# Designing a nanobody against valyl-tRNA synthetase

The target is valyl-tRNA synthetase from Pseudomonadota, possibly a single domain of it: MDISPMVPKDRKLIEGYGAEGFRIAGTLYAGSVLLMRDRVLEWDVTAMDELTIDRLEPLFGDASDLEILLLGCGLQGVLPPKELRLAVRERGPVLDSMDSGAACRTYNVLLAEERRVAAALILPRPETR

The starting nanobody, numbered sequentially along its chain: QWQLVESGGGLVQAGGSLRLSCTASGFTFDKYIMGWYRQTAGNEREWVAFIFPSGLPIYADSVKGRFTISRDNAKNTVYLQMNSLKPEDTAVYYCATDADYNVGATLYWGQGTPVTVSS

Co-folded model of the target and the binder:
Amino acid sequence: MDISPMVPKDRKLIEGYGAEGFRIAGTLYAGSVLLMRDRVLEWDVTAMDELTIDRLEPLFGDASDLEILLLGCGLQGVLPPKELRLAVRERGPVLDSMDSGAACRTYNVLLAEERRVAAALILPRPETR
Amino acid sequence: QWQLVESGGGLVQAGGSLRLSCTASGFTFDKYIMGWYRQTAGNEREWVAFIFPSGLPIYADSVKGRFTISRDNAKNTVYLQMNSLKPEDTAVYYCATDADYNVGATLYWGQGTPVTVSS
């Protein structure tokens, strides 16, 4: 049962996730993604220790009016460094971090309620080191 | 088996207050978004508030400043404090969660607790 009667066709709902990638609007993305309501970008961040504010800059375009930025940290939620949290806040949205599965679920709920939300989703698989 | 059980609804005069509770059982509550929706006659469902696992709350514009959502993870309970109630707040209030969410934008609902605000 949908929590909303309609999600506009230009909105990119997450349909599944796992170690193999994210299925979004019929397309499988085999790595990490940046997700905005109308587009998906491949993202080369694979772990939280690679993440800096410049890696999030595509989400803060000139017309951006985000309320919330969801950060999917991979298999487990991680508290981002203070400087990253402050840098995101200066661009407008509040940052909230969680495991990537939780971020996918939360993103869809917020999008269905027409909240201005974006997601930065790290692929939820064990790191190879 | 998990379930959500709402309570605290009733009849109240305009300007009054009610506190709704929703208790979850059968799952660890603290990792999921929890929220409140309400439904009036004619099957219109309306989002009221969410509270994130982190404790961050967000509200629909119609209730900002009057309603407060909170959670007590030790009790697996989410609350909605409703102040300055108006007749327009009359609805059945449902607790909702994404705890058994797999694909899409599906939420799971409790049985609802009716709230009537008389003028």

All structures and effects on binding described here are computed predictions rather than measurements.

1. Valine in place of the binder's Phe50, in CDR2, is predicted to weaken binding. In the starting design, which is the first baseline, the phenyl ring rests on a target helix at Val109, Leu110 and Glu113. With valine, the binder cannot be placed reliably on the target, perhaps because the short side chain leaves this surface uncovered.

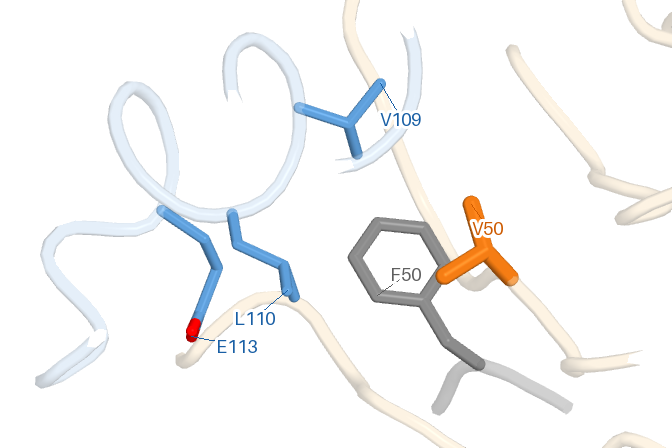
Valine (new, orange) in place of binder Phe50 (old, gray), with target Val109, Leu110 and Glu113 in blue. In every panel, a dashed line is a polar contact in that particular model; the text goes by what most predictions agree on, which may be fewer bonds.

2. Leucine in place of binder Phe50, together with histidine in place of Ala105 in CDR3, weakens predicted binding. The original residues touch the same target helix, the alanine at Asn108. No dependable pose emerges for the variant, so neither mutation can be singled out, and the baseline stands.

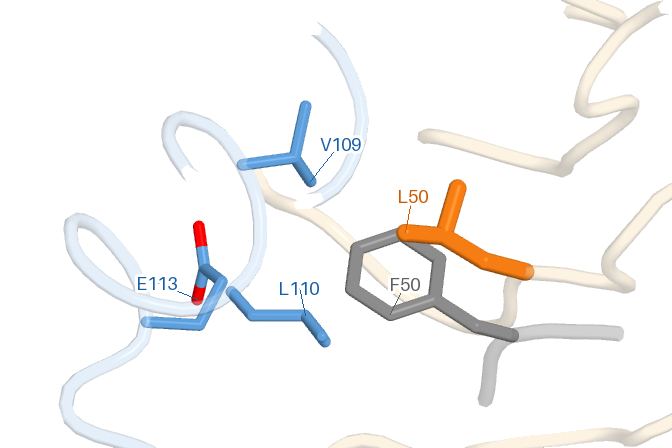
Leucine in place of binder Phe50, with target Val109, Leu110 and Glu113.

3. Leucine in place of binder Ala105 leaves predicted binding about the same. Alanine touches target Asn108, while leucine also reaches Ser4, Val7, Leu13 and Ala112. A wider footprint need not make a better design, and the mutation is not kept.

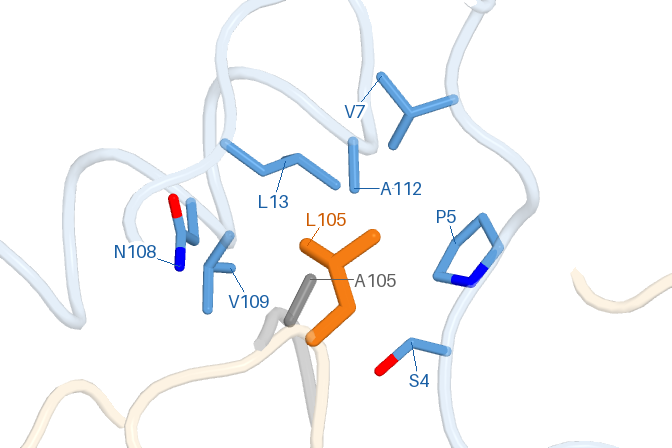
Leucine in place of binder Ala105, with target residues including Ser4, Val7, Leu13, Asn108 and Ala112.

4. Leucine in place of binder Thr106, in CDR3, is predicted to strengthen binding greatly. Threonine has no lasting contact with the target, whereas leucine lies against target Ser4. The pose also shifts, and binder Val103 leaves target Glu15. The gain may come from the larger nonpolar side chain meeting the start of the target chain, from the new pose, or from both. This design becomes the baseline.

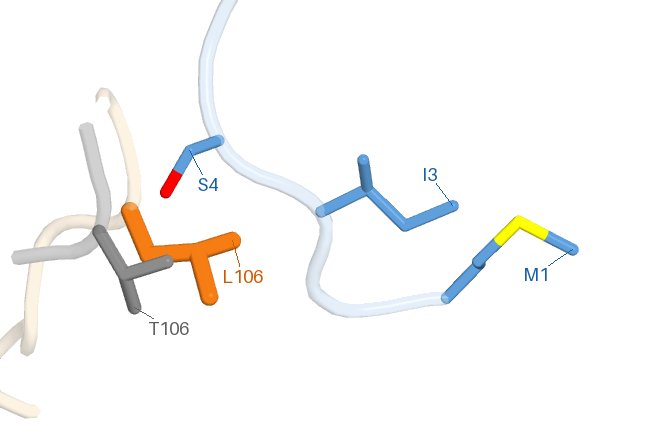
Leucine in place of binder Thr106, with target Met1, Ile3 and Ser4.

5. With asparagine in place of Tyr32 and leucine in place of Ile33, both in the binder's CDR1, binding is predicted to weaken. Leucine keeps isoleucine's contact with target Val109, but asparagine loses tyrosine's contact with target Arg105. An aromatic ring offers arginine a broad face that a small amide lacks, although either mutation could be responsible. Both are dropped.

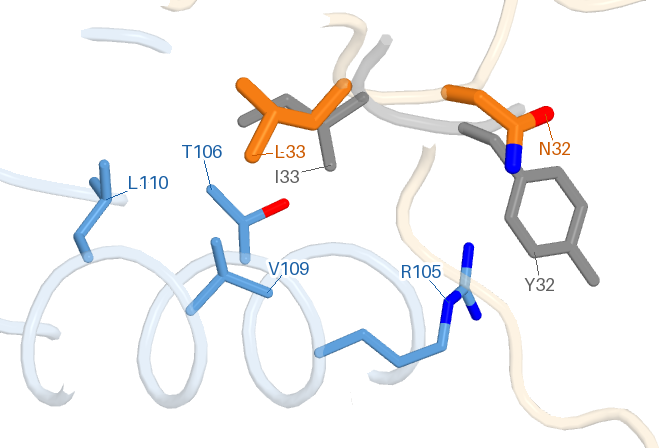
Asparagine and leucine in place of binder Tyr32 and Ile33, with target Arg105, Thr106, Val109 and Leu110.

6. Arginine in place of binder Leu56, in CDR2, is predicted to weaken binding sharply. Leucine sits against target Val94 and Asp96. Arginine might seem a natural partner for the aspartate, but the variant has no reliable pose, so the cause of the loss is unclear. Leucine stays.

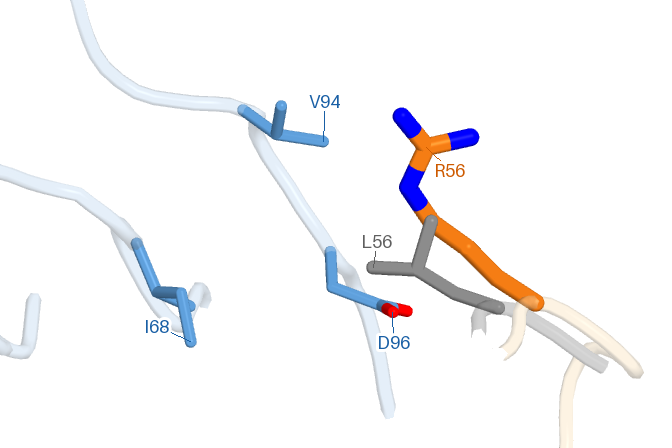
Arginine in place of binder Leu56, with target Ile68, Val94 and Asp96.

7. Leucine in place of binder Ile58 in CDR2, combined with asparagine in place of Asp98 in CDR3, is predicted to strengthen binding. Position 58 trades target Ile68 for Arg115. Position 98 still touches target Arg105 and Val109 but gives up its salt bridge to the arginine. Elsewhere, binder Ile33 gains target Thr106, binder Pro53 gains target Met98, and binder Phe52 loses target Asp96. The rearranged contacts seem to outweigh the lost charge pair, though the credit cannot be divided between the mutations. Both join the baseline.

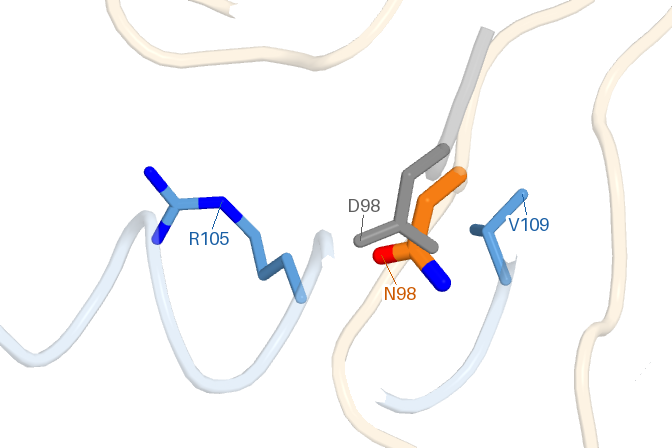
Asparagine in place of binder Asp98, with target Arg105 and Val109.

8. Tyrosine in place of binder Phe50 and isoleucine in place of Leu107, in CDR3, greatly weaken predicted binding. Tyrosine still covers target Val109, Leu110 and Glu113, isoleucine still meets Val109, and binder Phe52 regains target Asp96. These contacts do not explain the loss. A poorly accommodated hydroxyl or altered branching might, and neither mutation is kept.

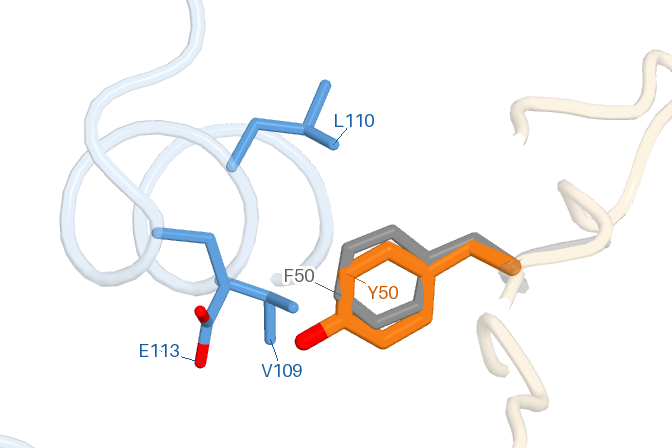
Tyrosine in place of binder Phe50, with target Val109, Leu110 and Glu113.

9. This trial puts tyrosine in place of binder Ile33 and histidine in place of Phe50, and predicted binding is far weaker. In the baseline, these positions together cover target Thr106, Val109, Leu110 and Glu113. The variant cannot be positioned with confidence. Extra bulk at 33 or a more polar ring at 50 may suit this largely nonpolar patch poorly, and the baseline is unchanged.

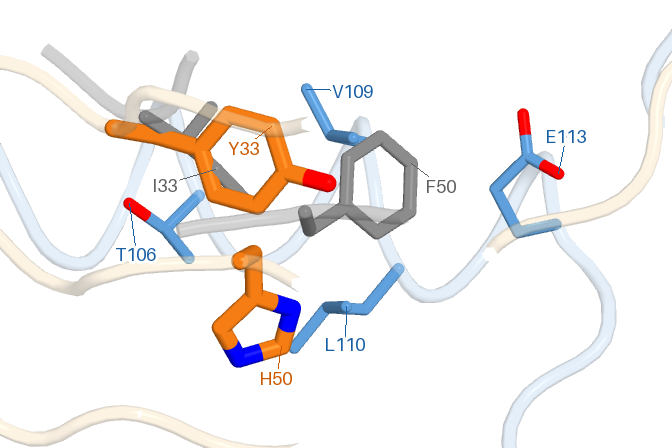
Tyrosine and histidine in place of binder Ile33 and Phe50, with target Thr106, Val109, Leu110 and Glu113.

10. Lysine in place of binder Leu56, with asparagine in place of Tyr101 in CDR3, is predicted to weaken binding greatly. Position 56 moves from target Asp96 to Glu67, Ile68 and Val94, while position 101 loses the target strand at Glu15, Gly16 and Tyr17. As the pose shifts, binder Tyr59 and Asn98 gain backbone hydrogen bonds to target Arg115 and Arg105, respectively. However, binder Lys31 loses its salt bridge to target Asp99 and its backbone hydrogen bond to target Arg105, and binder Tyr32 leaves that arginine too. The new interactions apparently do not compensate, and both mutations are discarded.

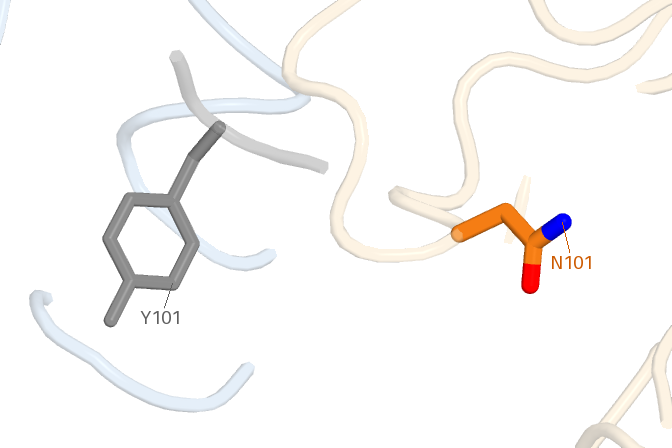
Asparagine in place of binder Tyr101, with the old binder laid onto the new pose and no target residue near enough to draw.

11. With valine in place of binder Ile33 and asparagine in place of Ser54, in CDR2, predicted binding weakens severely. Isoleucine touches target Thr106 and Val109, and serine donates a hydrogen bond to target Asp96. Valine has less reach and asparagine has a different bonding geometry, but without a trustworthy pose these are only possible causes. The baseline holds.

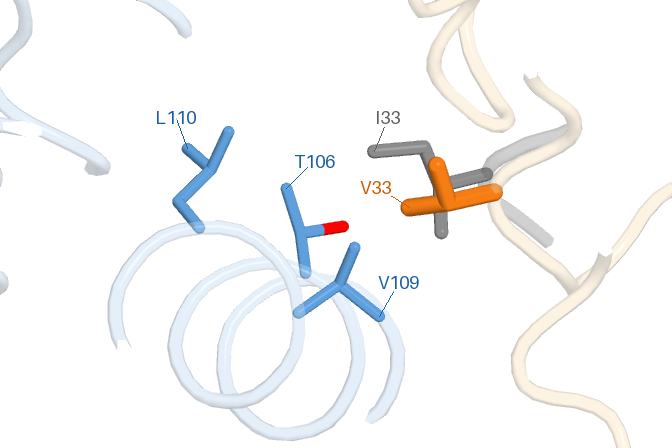
Valine in place of binder Ile33, with target Thr106, Val109 and Leu110.

12. Leucine in place of binder Ile33, now on its own, is predicted to weaken binding greatly. It keeps target Val109 but loses Thr106. Binder Lys31 also loses its bonds to target Asp99 and Arg105, and binder Pro53 parts from target Met98. Since leucine and isoleucine are isomers, shape rather than size or polarity probably matters here. Isoleucine is retained.

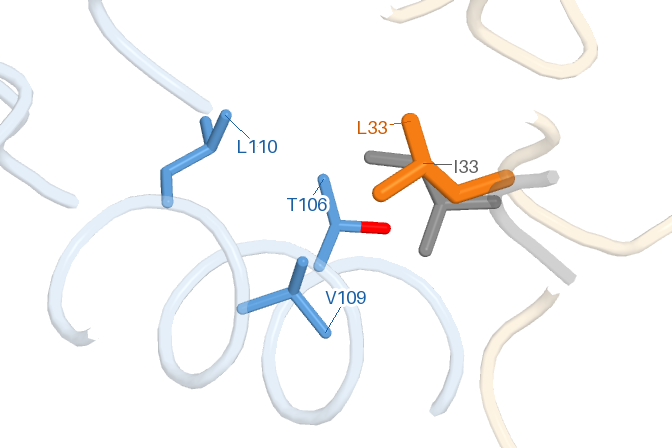
Leucine in place of binder Ile33, with target Thr106, Val109 and Leu110.

13. Isoleucine in place of binder Asn98 makes predicted binding much weaker. The side chain still meets target Val109 but no longer touches Arg105. Both aspartate and asparagine contact that arginine, which suggests that a small polar group suits this spot better than a branched hydrocarbon. Asparagine stays.

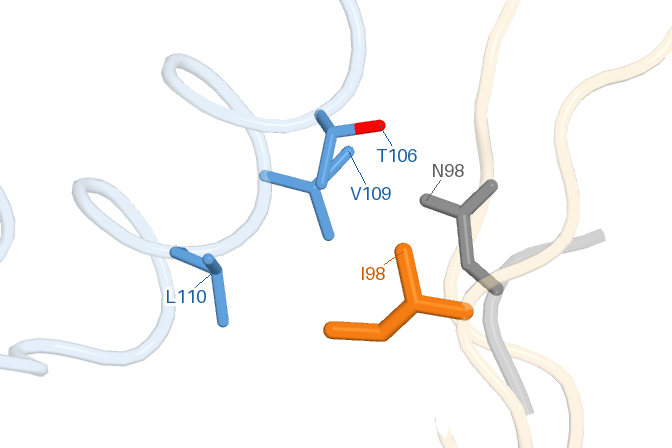
Isoleucine in place of binder Asn98, with target Thr106, Val109 and Leu110 and the old binder laid onto the new pose.

14. Lysine in place of binder Ser54 and glutamine in place of Ala105 are predicted to weaken binding sharply. Lysine exchanges serine's hydrogen bond to target Asp96 for one to the backbone of target Ser97. Where alanine only grazes target Asn108, Val109 and Ala112, glutamine reaches target Asp2. Despite gains elsewhere, such as binder Arg45 against target Ile3, binder Lys31 loses its bonds and binder Ile33 leaves target Thr106. A looser CDR1 may account for the result, and the pair is set aside.

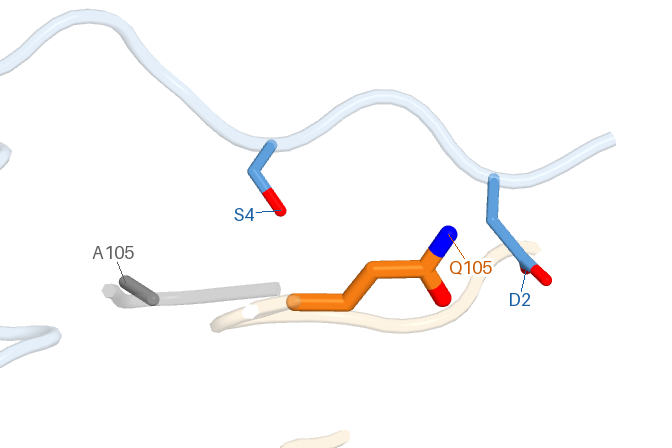
Glutamine in place of binder Ala105, with target Asp2 and Ser4 and the old binder laid onto the new pose.

15. With lysine in place of binder Pro53, in CDR2, and leucine in place of Ala105, binding is expected to be far weaker. Lysine loses proline's contact with target Met98 and finds no steady partner, while leucine settles against target Asn108 and Ala112. Some contacts form elsewhere, but binder Lys31 and Tyr32 lose their hold on the target. Leucine at 105 makes little difference in trial 3, so suspicion falls on the lysine, although the baseline has since changed. Neither is carried forward.

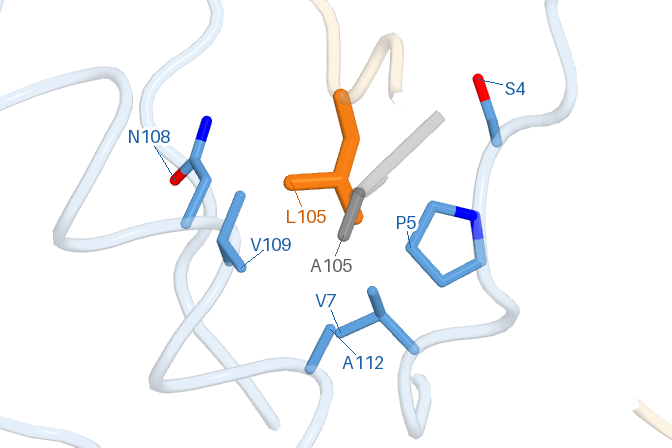
Leucine in place of binder Ala105, with target residues including Asn108, Val109 and Ala112.

16. Serine in place of Tyr101 and arginine in place of Val103, both in the binder's CDR3, are predicted to weaken binding greatly. Serine loses the ring's contact with target Glu15, Gly16 and Tyr17, and position 103 has no stable partner before or after. Binder Lys31 again loses its bonds, and binder Ile33 leaves target Thr106. Taken with trial 10, this suggests that the tyrosine ring helps seat the binder, though neither trial isolates it. The baseline is kept.

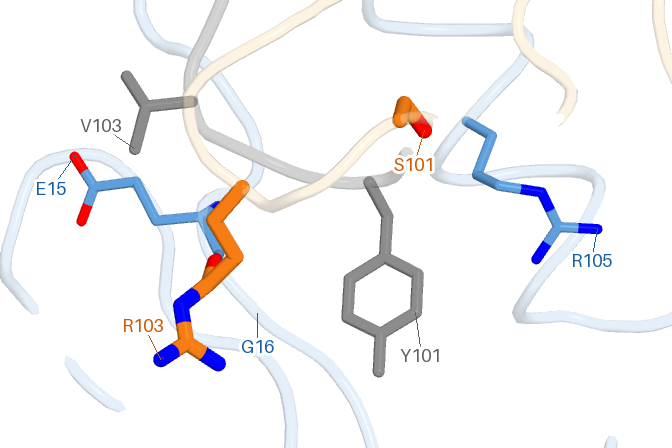
Serine and arginine in place of binder Tyr101 and Val103, with target Glu15, Gly16 and Arg105 and the old binder laid onto the new pose.

The best design is the one from trial 7, with leucine in place of Ile58, asparagine in place of Asp98 and leucine in place of Thr106. It is predicted to bind far more strongly than the starting nanobody, and its interface is modelled with moderate confidence.

Its sequence: QWQLVESGGGLVQAGGSLRLSCTASGFTFDKYIMGWYRQTAGNEREWVAFIFPSGLPLYADSVKGRFTISRDNAKNTVYLQMNSLKPEDTAVYYCATNADYNVGALLYWGQGTPVTVSS

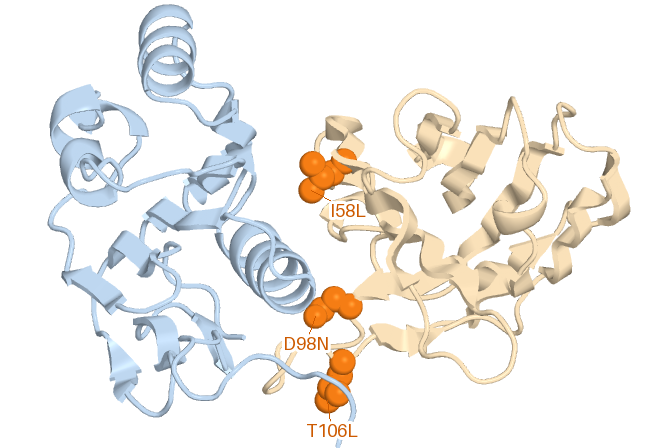
The final complex, with the target pale blue, the binder pale orange and the side chains that differ from the start as orange spheres.

The predictions favor a binder that closely covers the target helix from Arg105 to Glu113. On the binder, that means phenylalanine at 50, isoleucine at 33 and a small polar residue at 98, with asparagine there favored in combination with leucine at 58. Binder Tyr32 and Leu107 and the framework residues Tyr37 and Trp47 also line this helix. Leucine at binder position 106 gives the clearest predicted gain from a single mutation, although its contact with target Ser4 is not among those of the final model.

Around the helix, the favored design sets binder Phe52 on a largely nonpolar patch that includes target Ile68 and Leu70. It also pairs binder Lys31 with target Asp99, binder Pro53 with target Met98, the hydroxyl of binder Ser54 with target Asp96, and the ring of binder Tyr101 with the target strand from Glu15 to Tyr17.

In the binder, the predictions disfavor valine at 50, leucine at 33, isoleucine at 98 and arginine at 56. Paired mutations also argue, less directly, against the other replacements tried at 33 and 50, lysine at 53, 54 or 56, and small polar residues at 32 or 101. Added contacts alone do not ensure stronger predicted binding, particularly when CDR1 loses its hold on target Asp99 and Arg105.